The binder covers a stretch of beta strands on a small toxin from Bifidobacteriaceae (the sequence may be one domain of it), along with the helices and loops around them. This surface mixes hydrophobic side chains with an acidic loop and several basic residues. The binder is an antibody Fv. Structures and binding effects here are all computed, not measured, and may be mistaken.

Target sequence: MNIFPSALKHGITPEQSVYVVEHALKIYELDNDPLKLLYLGADDKGTLLEVIATQTKYGHTIIHSMKMRTQYKKLLNTKRR

Starting design: VH: EVQLQQSGAELVKPGASVKLSCTASGFPIDAFYMHWVKQRPEQGLEWIGRISADSGKAKYDPKFQGKATITADTSSNTAYLQLSSLTSEDTAVYYCAREDLALYWGQGTTLTVSS VL: DIVLTQSQKFMSTSVGDRVSVTCKASQNILMMLAWYQQKPGQSPKALIYSADLRESGVPDRFTGSGSGTDFTLTISNVQSEDLAEYFCQQLLKSPYTFGGGTKLEIK

The predicted pose of the binder on its target:
């Protein structure tokens, strides 16, 4: 898993972003050919994140990561687990 | 410093083909998707397509399939738009752009198709 | 294809005013919407990405809002240099279509 500098600009560490990609609560396919995915989930400390990854020359690459905005929280189940 | 430098204005005859270029500096194009957009005063902005310069794979708006061919050359860090069988409908400004979560645009190339 | 509708083609305002430019998508695009400013004789410039995230160097008087199908670009404390055409674009699904544009005139 590769991470672009753009994924760091909102203060989310590479480790937090990778954790969400590996343990996502919800995944949206935004487009294909090439693949682009939105991951919604929590990091290892329970912080909800939104993460975008796409195919690059380095393979599947995280290009955006930030604390989940309220609009995306509505897409998750309201029960915490 | 990130820049997209597009080729100069073109005046071409109907039925010809033209190849427009977009050279990037400050970033490698094979790490991003490169887009082409057409602008005419009465028709607004029309998305033509995009290319993954690494794979060479392009996607097009169906209305430009057969008209437009998008290619890239990673060794020269340049994306290209080729337009075939030109008509007066192809007279426009053509922009290249780099995709992140929005488009970051070049300066545009004016194409005039005139008999 | 996802159609983006900017219902007002022209808007007129005065320096110091607040204006809102709307963009309506024909289907849910999550938050995958960008706003661009095109000043006369210039190429478009990104103002807002991902519906409500401001690009670096863009004054904080430019604010994006909305999600799903209804999006707004709000310009507070309008300045004379805000004379431009404003476009929305969806970046959820190809073809990555644009709104028809809204021309802002400053009195």
């Amino acid at each position: 898993m590769n991470i672009f500098p753009s994924a760091l600009k909102h203060g989310i560490t590479p480790e937090q972003s990778v954790y969400v990609v590996e343990h996502a609560l919800k995944i949206y396919e935004l487009d294909n050919d090439p693949l682009k995915l939105l991951y919604l989930g929590a990091d290892d400390k329970g912080t909800l994140l939104e993460v975008i990854a796409t195919q690059t020359k380095y393979g599947h690459t995280i290009i955006h990561s930030m604390k989940m905005r309220t609009q995306y929280k509505k897409l998750l189940n309201t029960k915490r687990r | 410093e990130v820049q997209l430098q597009q080729s100069g204005a073109e005046l071409v005859k109907p039925g010809a083909s033209v190849k427009l270029s977009c050279t990037a500096s400050g970033f490698p194009i094979d790490a991003f998707y490169m887009h082409w957009v057409k602008q005419r005063p009465e028709q607004g902005l029309e998305w033509i397509g995009r290319i993954s310069a690494d794979s060479g794979k392009a996607k097009y708006d169906p209305k430009f399939q057969g008209k437009a061919t998008i290619t890239a050359d990673t060794s020269s860090n340049t994306a290209y738009l080729q337009l075939s069988s030109l008509t007066s409908e192809d007279t426009a400004v053509y922009y290249c752009a780099r995709e992140d979560l929005a488009l970051y645009w070049g300066q545009g190339t004016t194409l005039t198709v005139s008999s | 294809d996802i159609v983006l509708t900017q219902s007002q083609k022209f808007m007129s305002t005065s320096v110091g005013d607040r204006v809102s430019v709307t963009c309506k998508a024909s289907q849910n695009i999550l938050m995958m919407l960008a706003w661009y400013q095109q000043k006369p004789g210039q190429s478009p410039k990104a103002l807002i990405y991902s519906a409500d995230l401001r690009e670096s160097g863009v004054p904080d008087r430019f604010t994006g809002s909305g999600s799903g199908t209804d999006f707004t670009l709000t310009i507070s404390n309008v300045q004379s240099e805000d004379l431009a055409e404003y476009f929305c674009q969806q970046l959820l699904k190809s073809p990555y279509t644009f709104g028809g544009g809204t021309k802002l005139e400053i009195k």

Heavy-chain residues carry the prefix H:, light-chain residues carry L:, and target residues have no prefix. Numbering runs sequentially along each chain and follows no antibody scheme. At the start, the heavy chain reaches F4, P34, K36, K57 and H64, while the light chain lies over L30, M66, R69, Q71 and Y72. Both meet the acidic loop running from D31 to D33. Each variant is built on the best design so far and compared with it.

The first variant is H:L101->F/L:L53->I/L:Y96->M, and the modelled interaction gets much weaker. In the starting design, H:L101 in CDR-H3 rests on H64, L:L53 in CDR-L2 lies against M66 and R69, and L:Y96 in CDR-L3 hydrogen-bonds to D31. Methionine cannot keep that bond, and the other substitutions reshape hydrophobic contacts. The variant has no reliable placement on the target, so its new contacts are unknown.

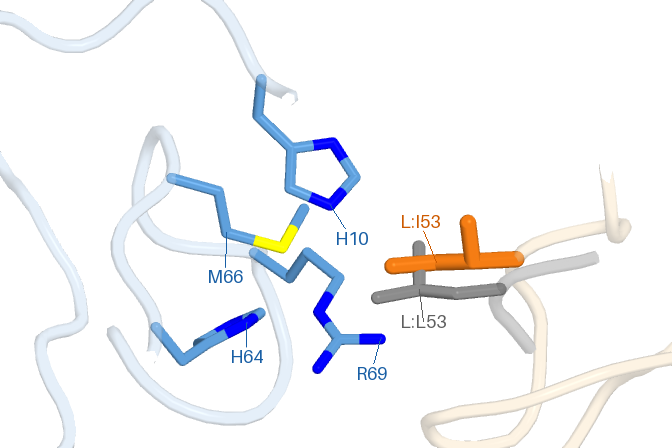
L:L53->I near H10, H64, M66 and R69, with the old side chain gray, the new one orange and the target's residues blue. Throughout, dashed lines are the polar contacts of just the one model drawn; the description keeps to bonds found in a majority of the models.

L:L30->V/L:M31->V/L:L92->Y also leaves the modelled interaction far weaker. In CDR-L1, L:L30 touches Y72, and L:M31 spans R69, Q71 and Y72, while L:L92 in CDR-L3 meets the target's L30. Short, branched valines may fail to reach the helix bearing Y72, or tyrosine may crowd its site. With no dependable model of the complex, these remain guesses.

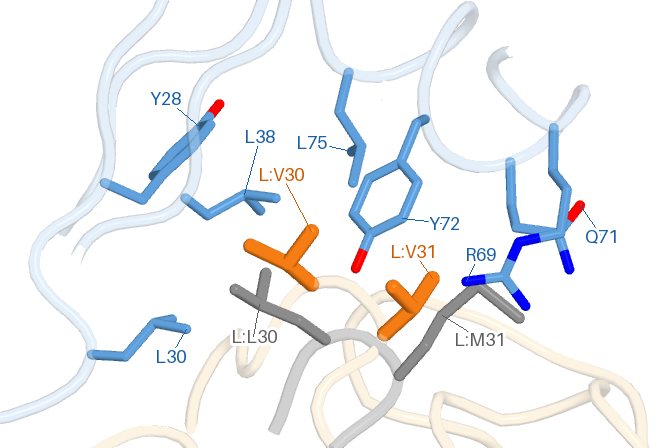
L:M31->V and L:L30->V beside Y28, L30, L38, R69, Q71, Y72 and L75.

With H:A31->D alone, the modelled interaction is essentially unchanged. This CDR-H1 position touches F4 as either alanine or aspartate, and the new charge finds no partner in this model. A hydrogen bond appears elsewhere, between L:D52 and Q71, without evident benefit. The substitution is not kept.

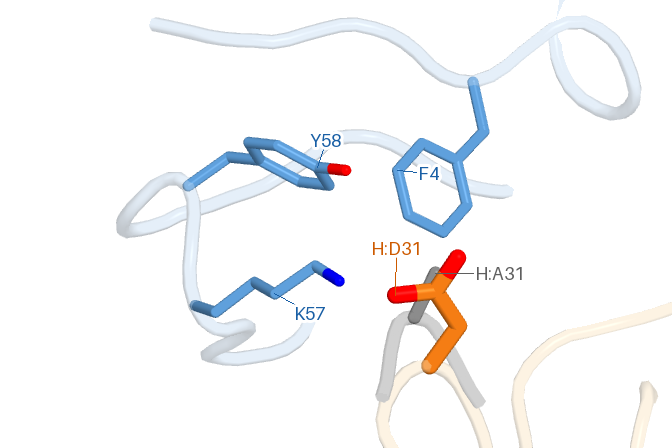
H:A31->D with F4, K57 and Y58.

H:L101->M makes no real difference to the modelled interaction. Methionine keeps the contact with H64 and extends to I52 on a neighbouring strand. The site seems to accept either flexible hydrophobic side chain, and the starting design remains the best so far.

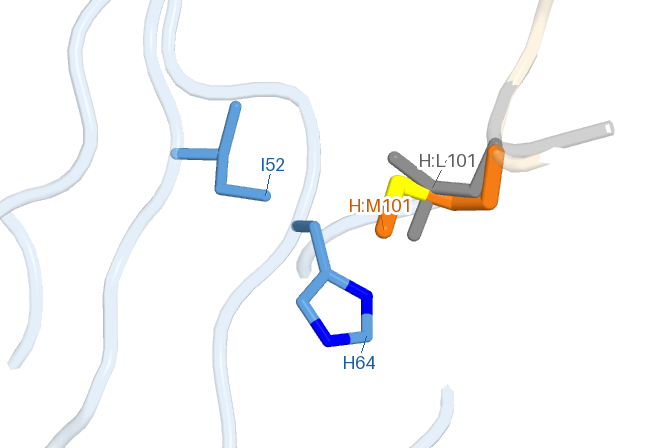
H:L101->M next to I52 and H64.

For H:R50->K/L:L30->Q/L:L92->V, the modelled interaction weakens sharply. H:R50 in CDR-H2 had been hydrogen-bonding to the backbone of D33, and the leucines had been covering Y72 and the target's L30. A polar glutamine and a shorter valine could both reduce hydrophobic burial, but the binder cannot be positioned with confidence and no one substitution can be blamed.

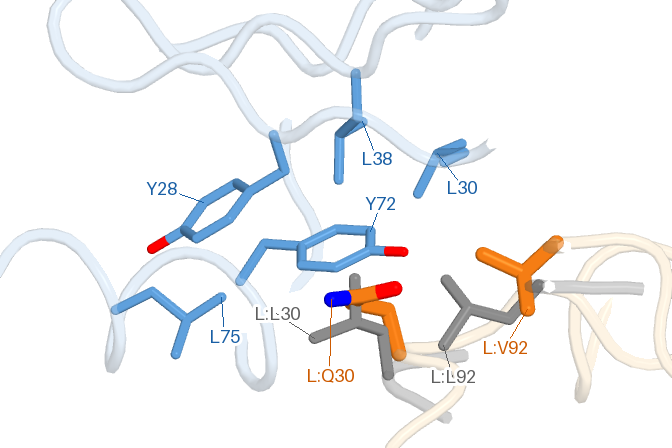
L:L30->Q and L:L92->V among Y28, L30, L38, Y72 and L75.

A large drop in the modelled interaction follows H:Y33->N/H:L101->Q/L:D52->R. H:Y33 in CDR-H1 had lain against P34 and T54, with hydrogen bonds to T54 and the backbone of Q55. Glutamine makes the position over H64 polar, and arginine puts a positive charge where L:D52 in CDR-L2 formed a salt bridge with R69. Repulsion is a plausible contributor, though again there is no trustworthy bound structure to inspect.

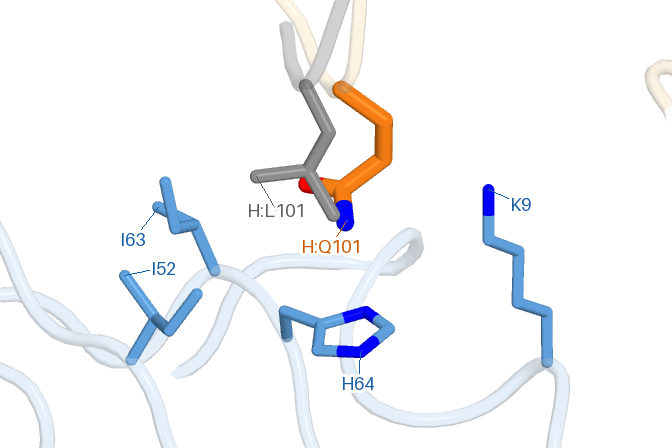
H:L101->Q laid onto the earlier design's pose, with K9, I52, I63 and H64.

L:L53->N/L:K93->R weakens the modelled interaction. Asparagine gives up the leucine's contacts with M66 and R69 and hydrogen-bonds to H10 instead. In CDR-L3, the lysine only grazed L30 and D31, and the arginine only grazes L30. The lost hydrophobic cover over M66 is the likelier cost, although the substitutions are not tested separately.

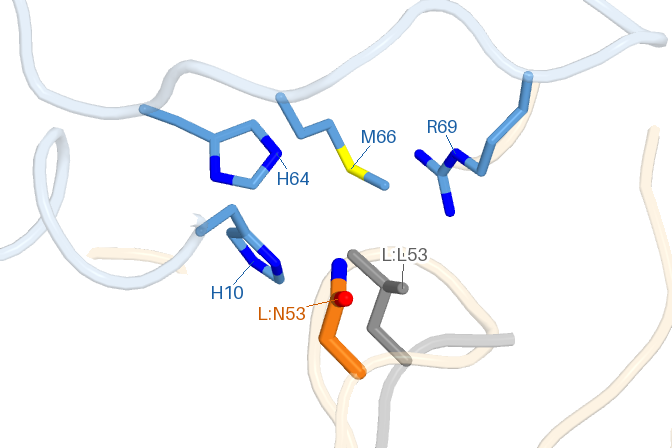
L:L53->N with H10, H64, M66 and R69.

The modelled interaction is also weaker with H:D30->F/H:D100->G/L:S50->Y. Phenylalanine in CDR-H1 lies against K57 and Y58 but cannot keep the aspartate's salt bridge with K57. H:D100 only brushed S6, and glycine makes no lasting contact. Tyrosine in CDR-L2 reaches I52 and H64 and retains the backbone hydrogen bond to R69, but loses the one made by the serine side chain. The added aromatic surface apparently fails to repay the lost polar bonds, and glycine may also loosen CDR-H3.

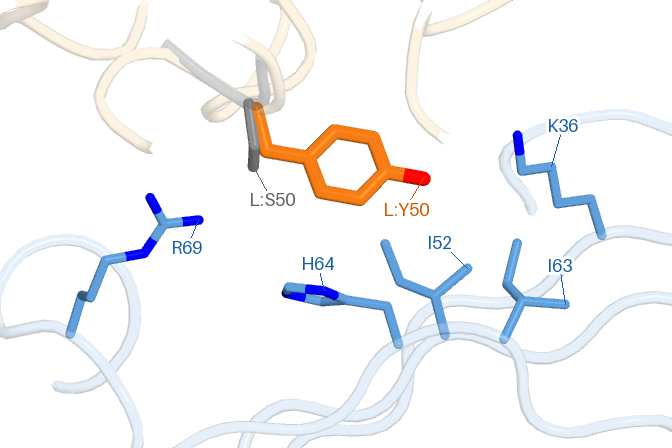
L:S50->Y alongside K36, I52, I63, H64 and R69.

With H:L101->M/L:L92->H, the modelled interaction gets stronger. Methionine again touches I52 and H64. Histidine stays against the target's L30 and adds a hydrogen bond to its backbone, which leucine's side chain cannot do, and nearby L:S94 gains a hydrogen bond to D31. Because the methionine alone changed little, the gain probably comes from the histidine or from the pairing. Both substitutions are carried forward.

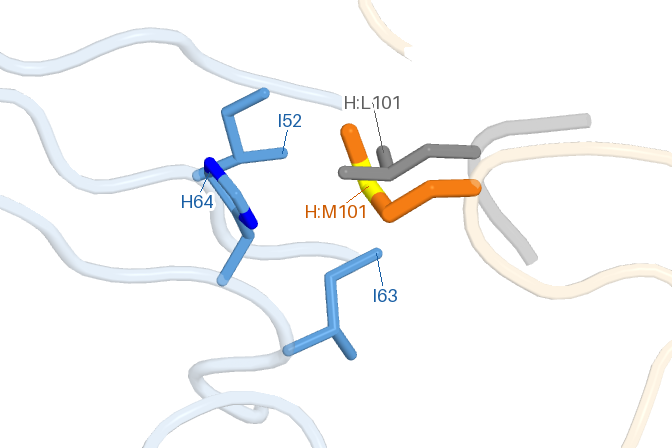
H:L101->M with I52, I63 and H64.

H:Y33->L strengthens the modelled interaction further and is kept. Leucine preserves the contact with P34 but drops the tyrosine's hydrogen bond to the backbone of Q55. Elsewhere, L:M32 leaves I52 and L:S94 loses its bonds to D31. These losses do not explain the gain, though a compact aliphatic side chain may simply fit better against the proline.

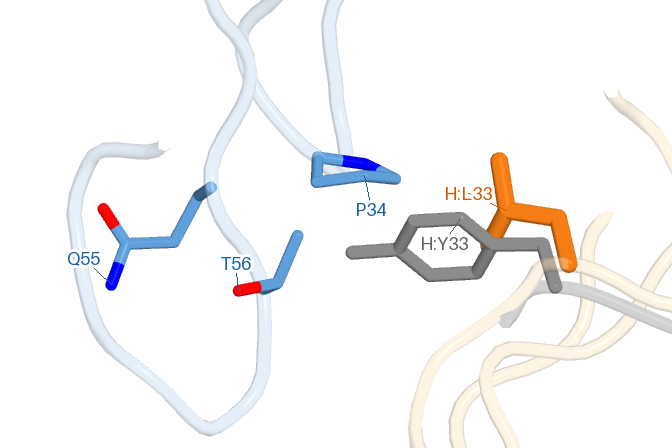
H:Y33->L near P34, Q55 and T56.

Under H:D30->Y/H:E99->V/L:L30->Y, the modelled interaction becomes much weaker. The heavy-chain tyrosine still touches K57 but forms no salt bridge, and valine in CDR-H3 abandons the glutamate's salt bridge with K36. The light-chain tyrosine broadens its contact from Y72 alone to Y28, L30, Y72 and L75. Stripping the partners from both lysines probably outweighs that extra coverage, although the bulkier ring could itself be a poor fit.

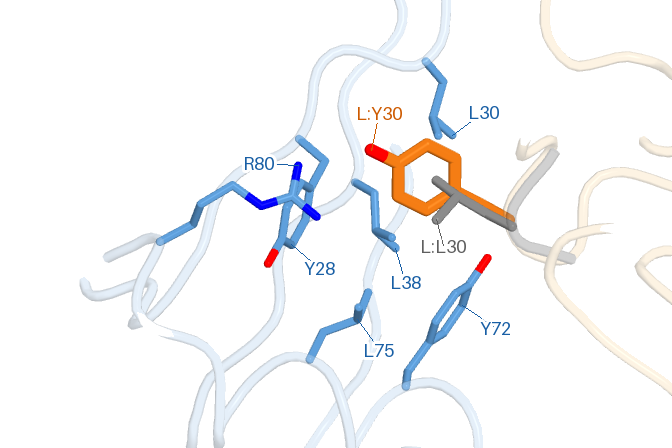
L:L30->Y surrounded by Y28, L30, L38, Y72, L75 and R80.

The reversal H:M101->L leaves the modelled interaction about where it was. Leucine now touches both I52 and H64, just as methionine does, while H:E99 comes close to the like-charged D31. The two hydrophobic residues again look interchangeable, and methionine stays in the best design so far.

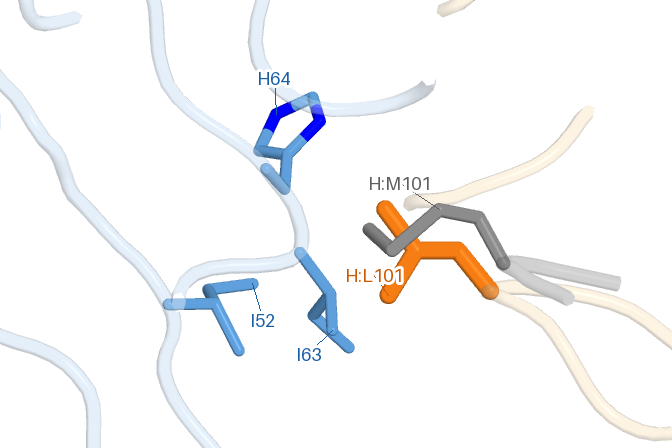
H:M101->L beside I52, I63 and H64.

H:F32->L/L:D52->K gives a weaker modelled interaction. Leucine in CDR-H1 maintains the phenylalanine's contact with F4, but lysine breaks the salt bridge with R69 and only skims R69 and Q71. L:L53 also slips off R69, and L:H92 loses its bond to the backbone of L30. The return of L:M32 to I52 and of L:S94 to D31 does not make up for this. Charge reversal beside the arginine is the most plausible cause, consistent with the earlier variant carrying L:D52->R.

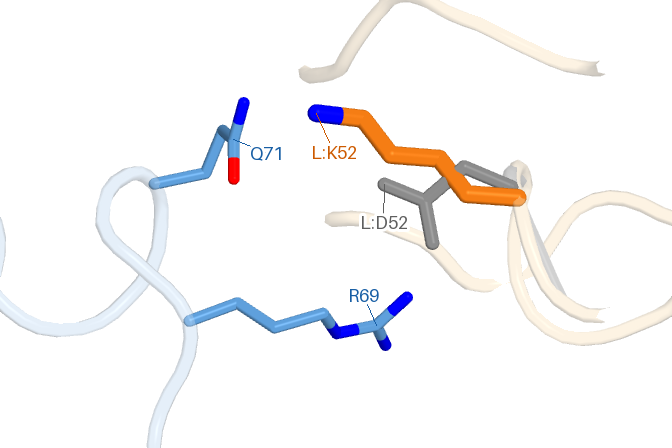
L:D52->K facing R69 and Q71.

For H:A31->D/H:R50->H/L:K93->R, the modelled interaction gets stronger. Where alanine made only glancing contacts, aspartate now forms a salt bridge with K57 and both touches and hydrogen-bonds to Y58. Histidine sits loosely by D33 and P34, giving up the arginine's salt bridge with D31 and its bonds to the backbone of N32 and D33. L:R93 hydrogen-bonds to the backbone of L30 as L:H92 lets go of it, while L:M32 regains I52 and L:S94 regains D31.

The aspartate was neutral by itself earlier, and the arginine was part of a variant with a weaker modelled interaction, so their value may depend on the surrounding residues. None can be credited alone, and all three are carried forward.

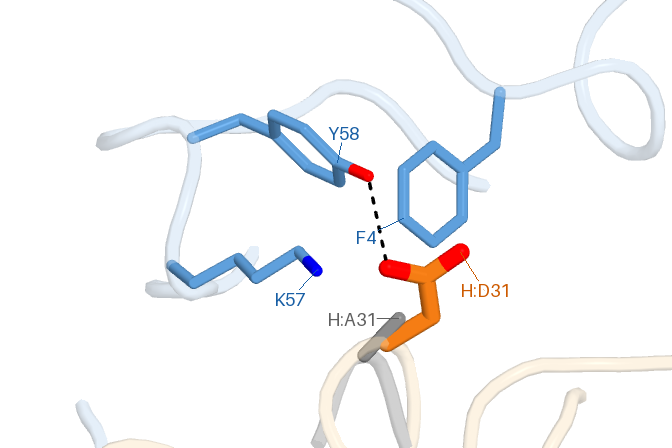
H:A31->D with F4, K57 and Y58 around it.

Restoring tyrosine with H:L33->Y makes the modelled interaction weaker. The ring touches P34 and recovers the hydrogen bond to the backbone of Q55, and L:H92 bonds to the backbone of L30 again, while H:K59 no longer lies against D33. The contacts give no clear reason for the decline. Leucine has nonetheless outperformed tyrosine here in two different backgrounds, and it stays.

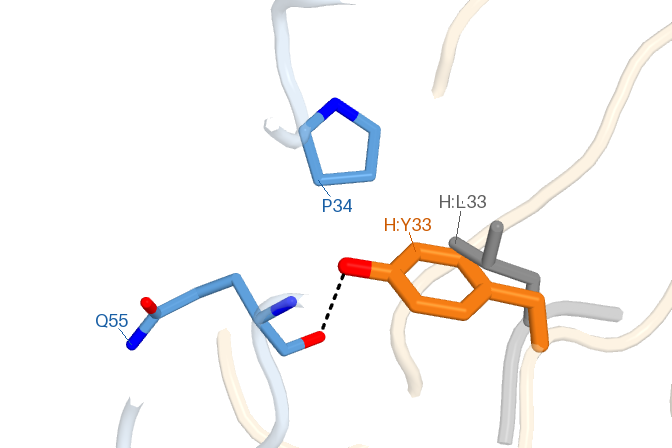
H:L33->Y next to P34 and Q55.

Little changes in the modelled interaction with L:Y96->L. The tyrosine's hydrogen bond to D31 disappears, and leucine finds no persistent contact. That bond seems dispensable in this design, perhaps because H:K59 and L:S94 also engage D31. With nothing gained, tyrosine is retained.

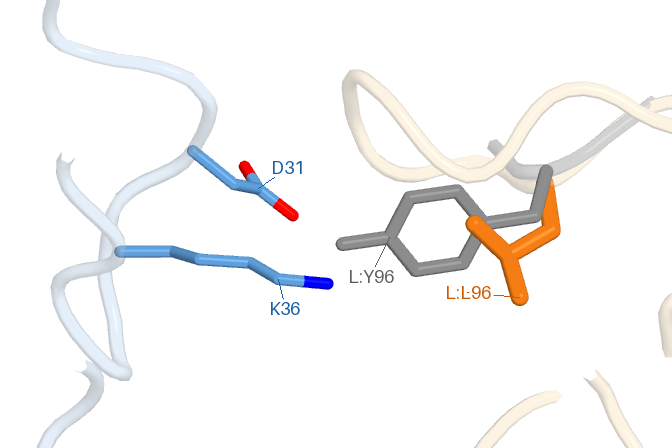
L:Y96->L near D31 and K36.

H:D54->Y/L:H92->L holds the modelled interaction roughly level and is not adopted. Tyrosine in CDR-H2 lies against K57 as the aspartate did, with no salt bridge there to lose. Leucine touches L30 as histidine did, and L:L91 gains a backbone hydrogen bond to K36. Histidine may matter less now that L:R93 supplies the bond to the backbone of L30, though the two substitutions could also offset each other.

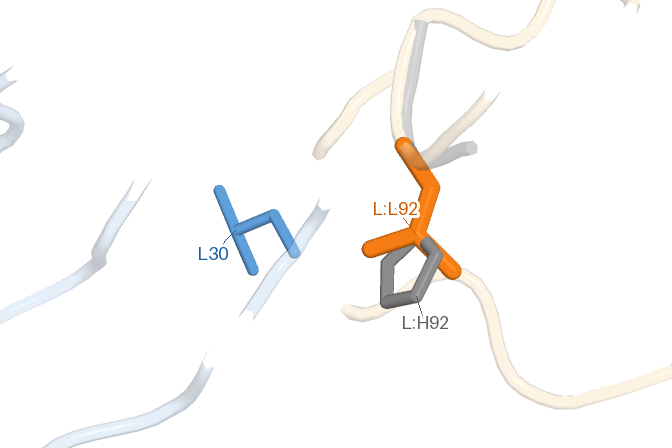
L:H92->L against the target's L30.

The best design overall carries H:A31->D/H:Y33->L/H:R50->H/H:L101->M/L:L92->H/L:K93->R. Its modelled interaction is far stronger than that of the starting design, and its interface is predicted with confidence.

Final design: VH: EVQLQQSGAELVKPGASVKLSCTASGFPIDDFLMHWVKQRPEQGLEWIGHISADSGKAKYDPKFQGKATITADTSSNTAYLQLSSLTSEDTAVYYCAREDMALYWGQGTTLTVSS VL: DIVLTQSQKFMSTSVGDRVSVTCKASQNILMMLAWYQQKPGQSPKALIYSADLRESGVPDRFTGSGSGTDFTLTISNVQSEDLAEYFCQQLHRSPYTFGGGTKLEIK

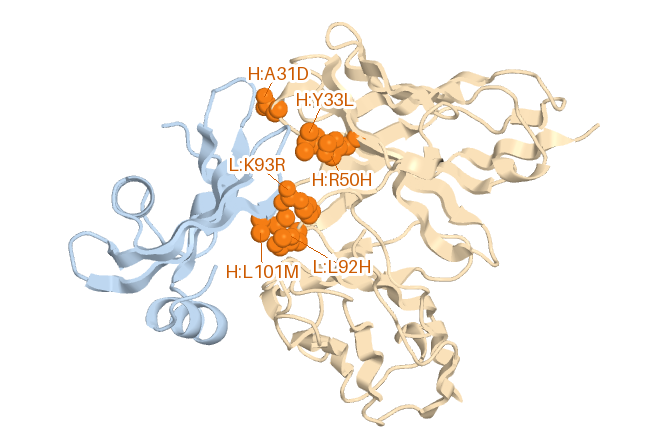
The whole final complex, with the target pale blue, the binder pale orange and the side chains that differ from the start as orange spheres.

The predictions favor a binder that answers this target's exposed charges. That means acidic side chains at H:30 and H:31 for K57, at H:99 for K36 and at L:52 for R69, with the small polar L:S50 also bonding to R69. On the acidic loop, H:K57 and H:K59 pair with D33 and D31, and CDR-L3 supplies hydrogen bonds to D31 and the backbone of L30. Between these sites, the models favor aliphatic side chains: leucine at H:33 against P34, leucine or methionine at H:101 over I52 and H64, leucine at L:53 over M66, and L:L30 and L:M31 against Y72. Of these preferences, those at H:33 and H:101 rest on single substitutions, while most others are inferred from combined changes or from contacts alone. H:54, L:92 and L:96 appear more tolerant.

The predictions argue against a positive charge facing R69, against trading salt bridges for aromatic or aliphatic bulk, and against shortening the hydrophobic contacts on M66 and Y72 or making them polar. An extra hydrogen bond or a wider footprint does not by itself yield stronger predicted binding.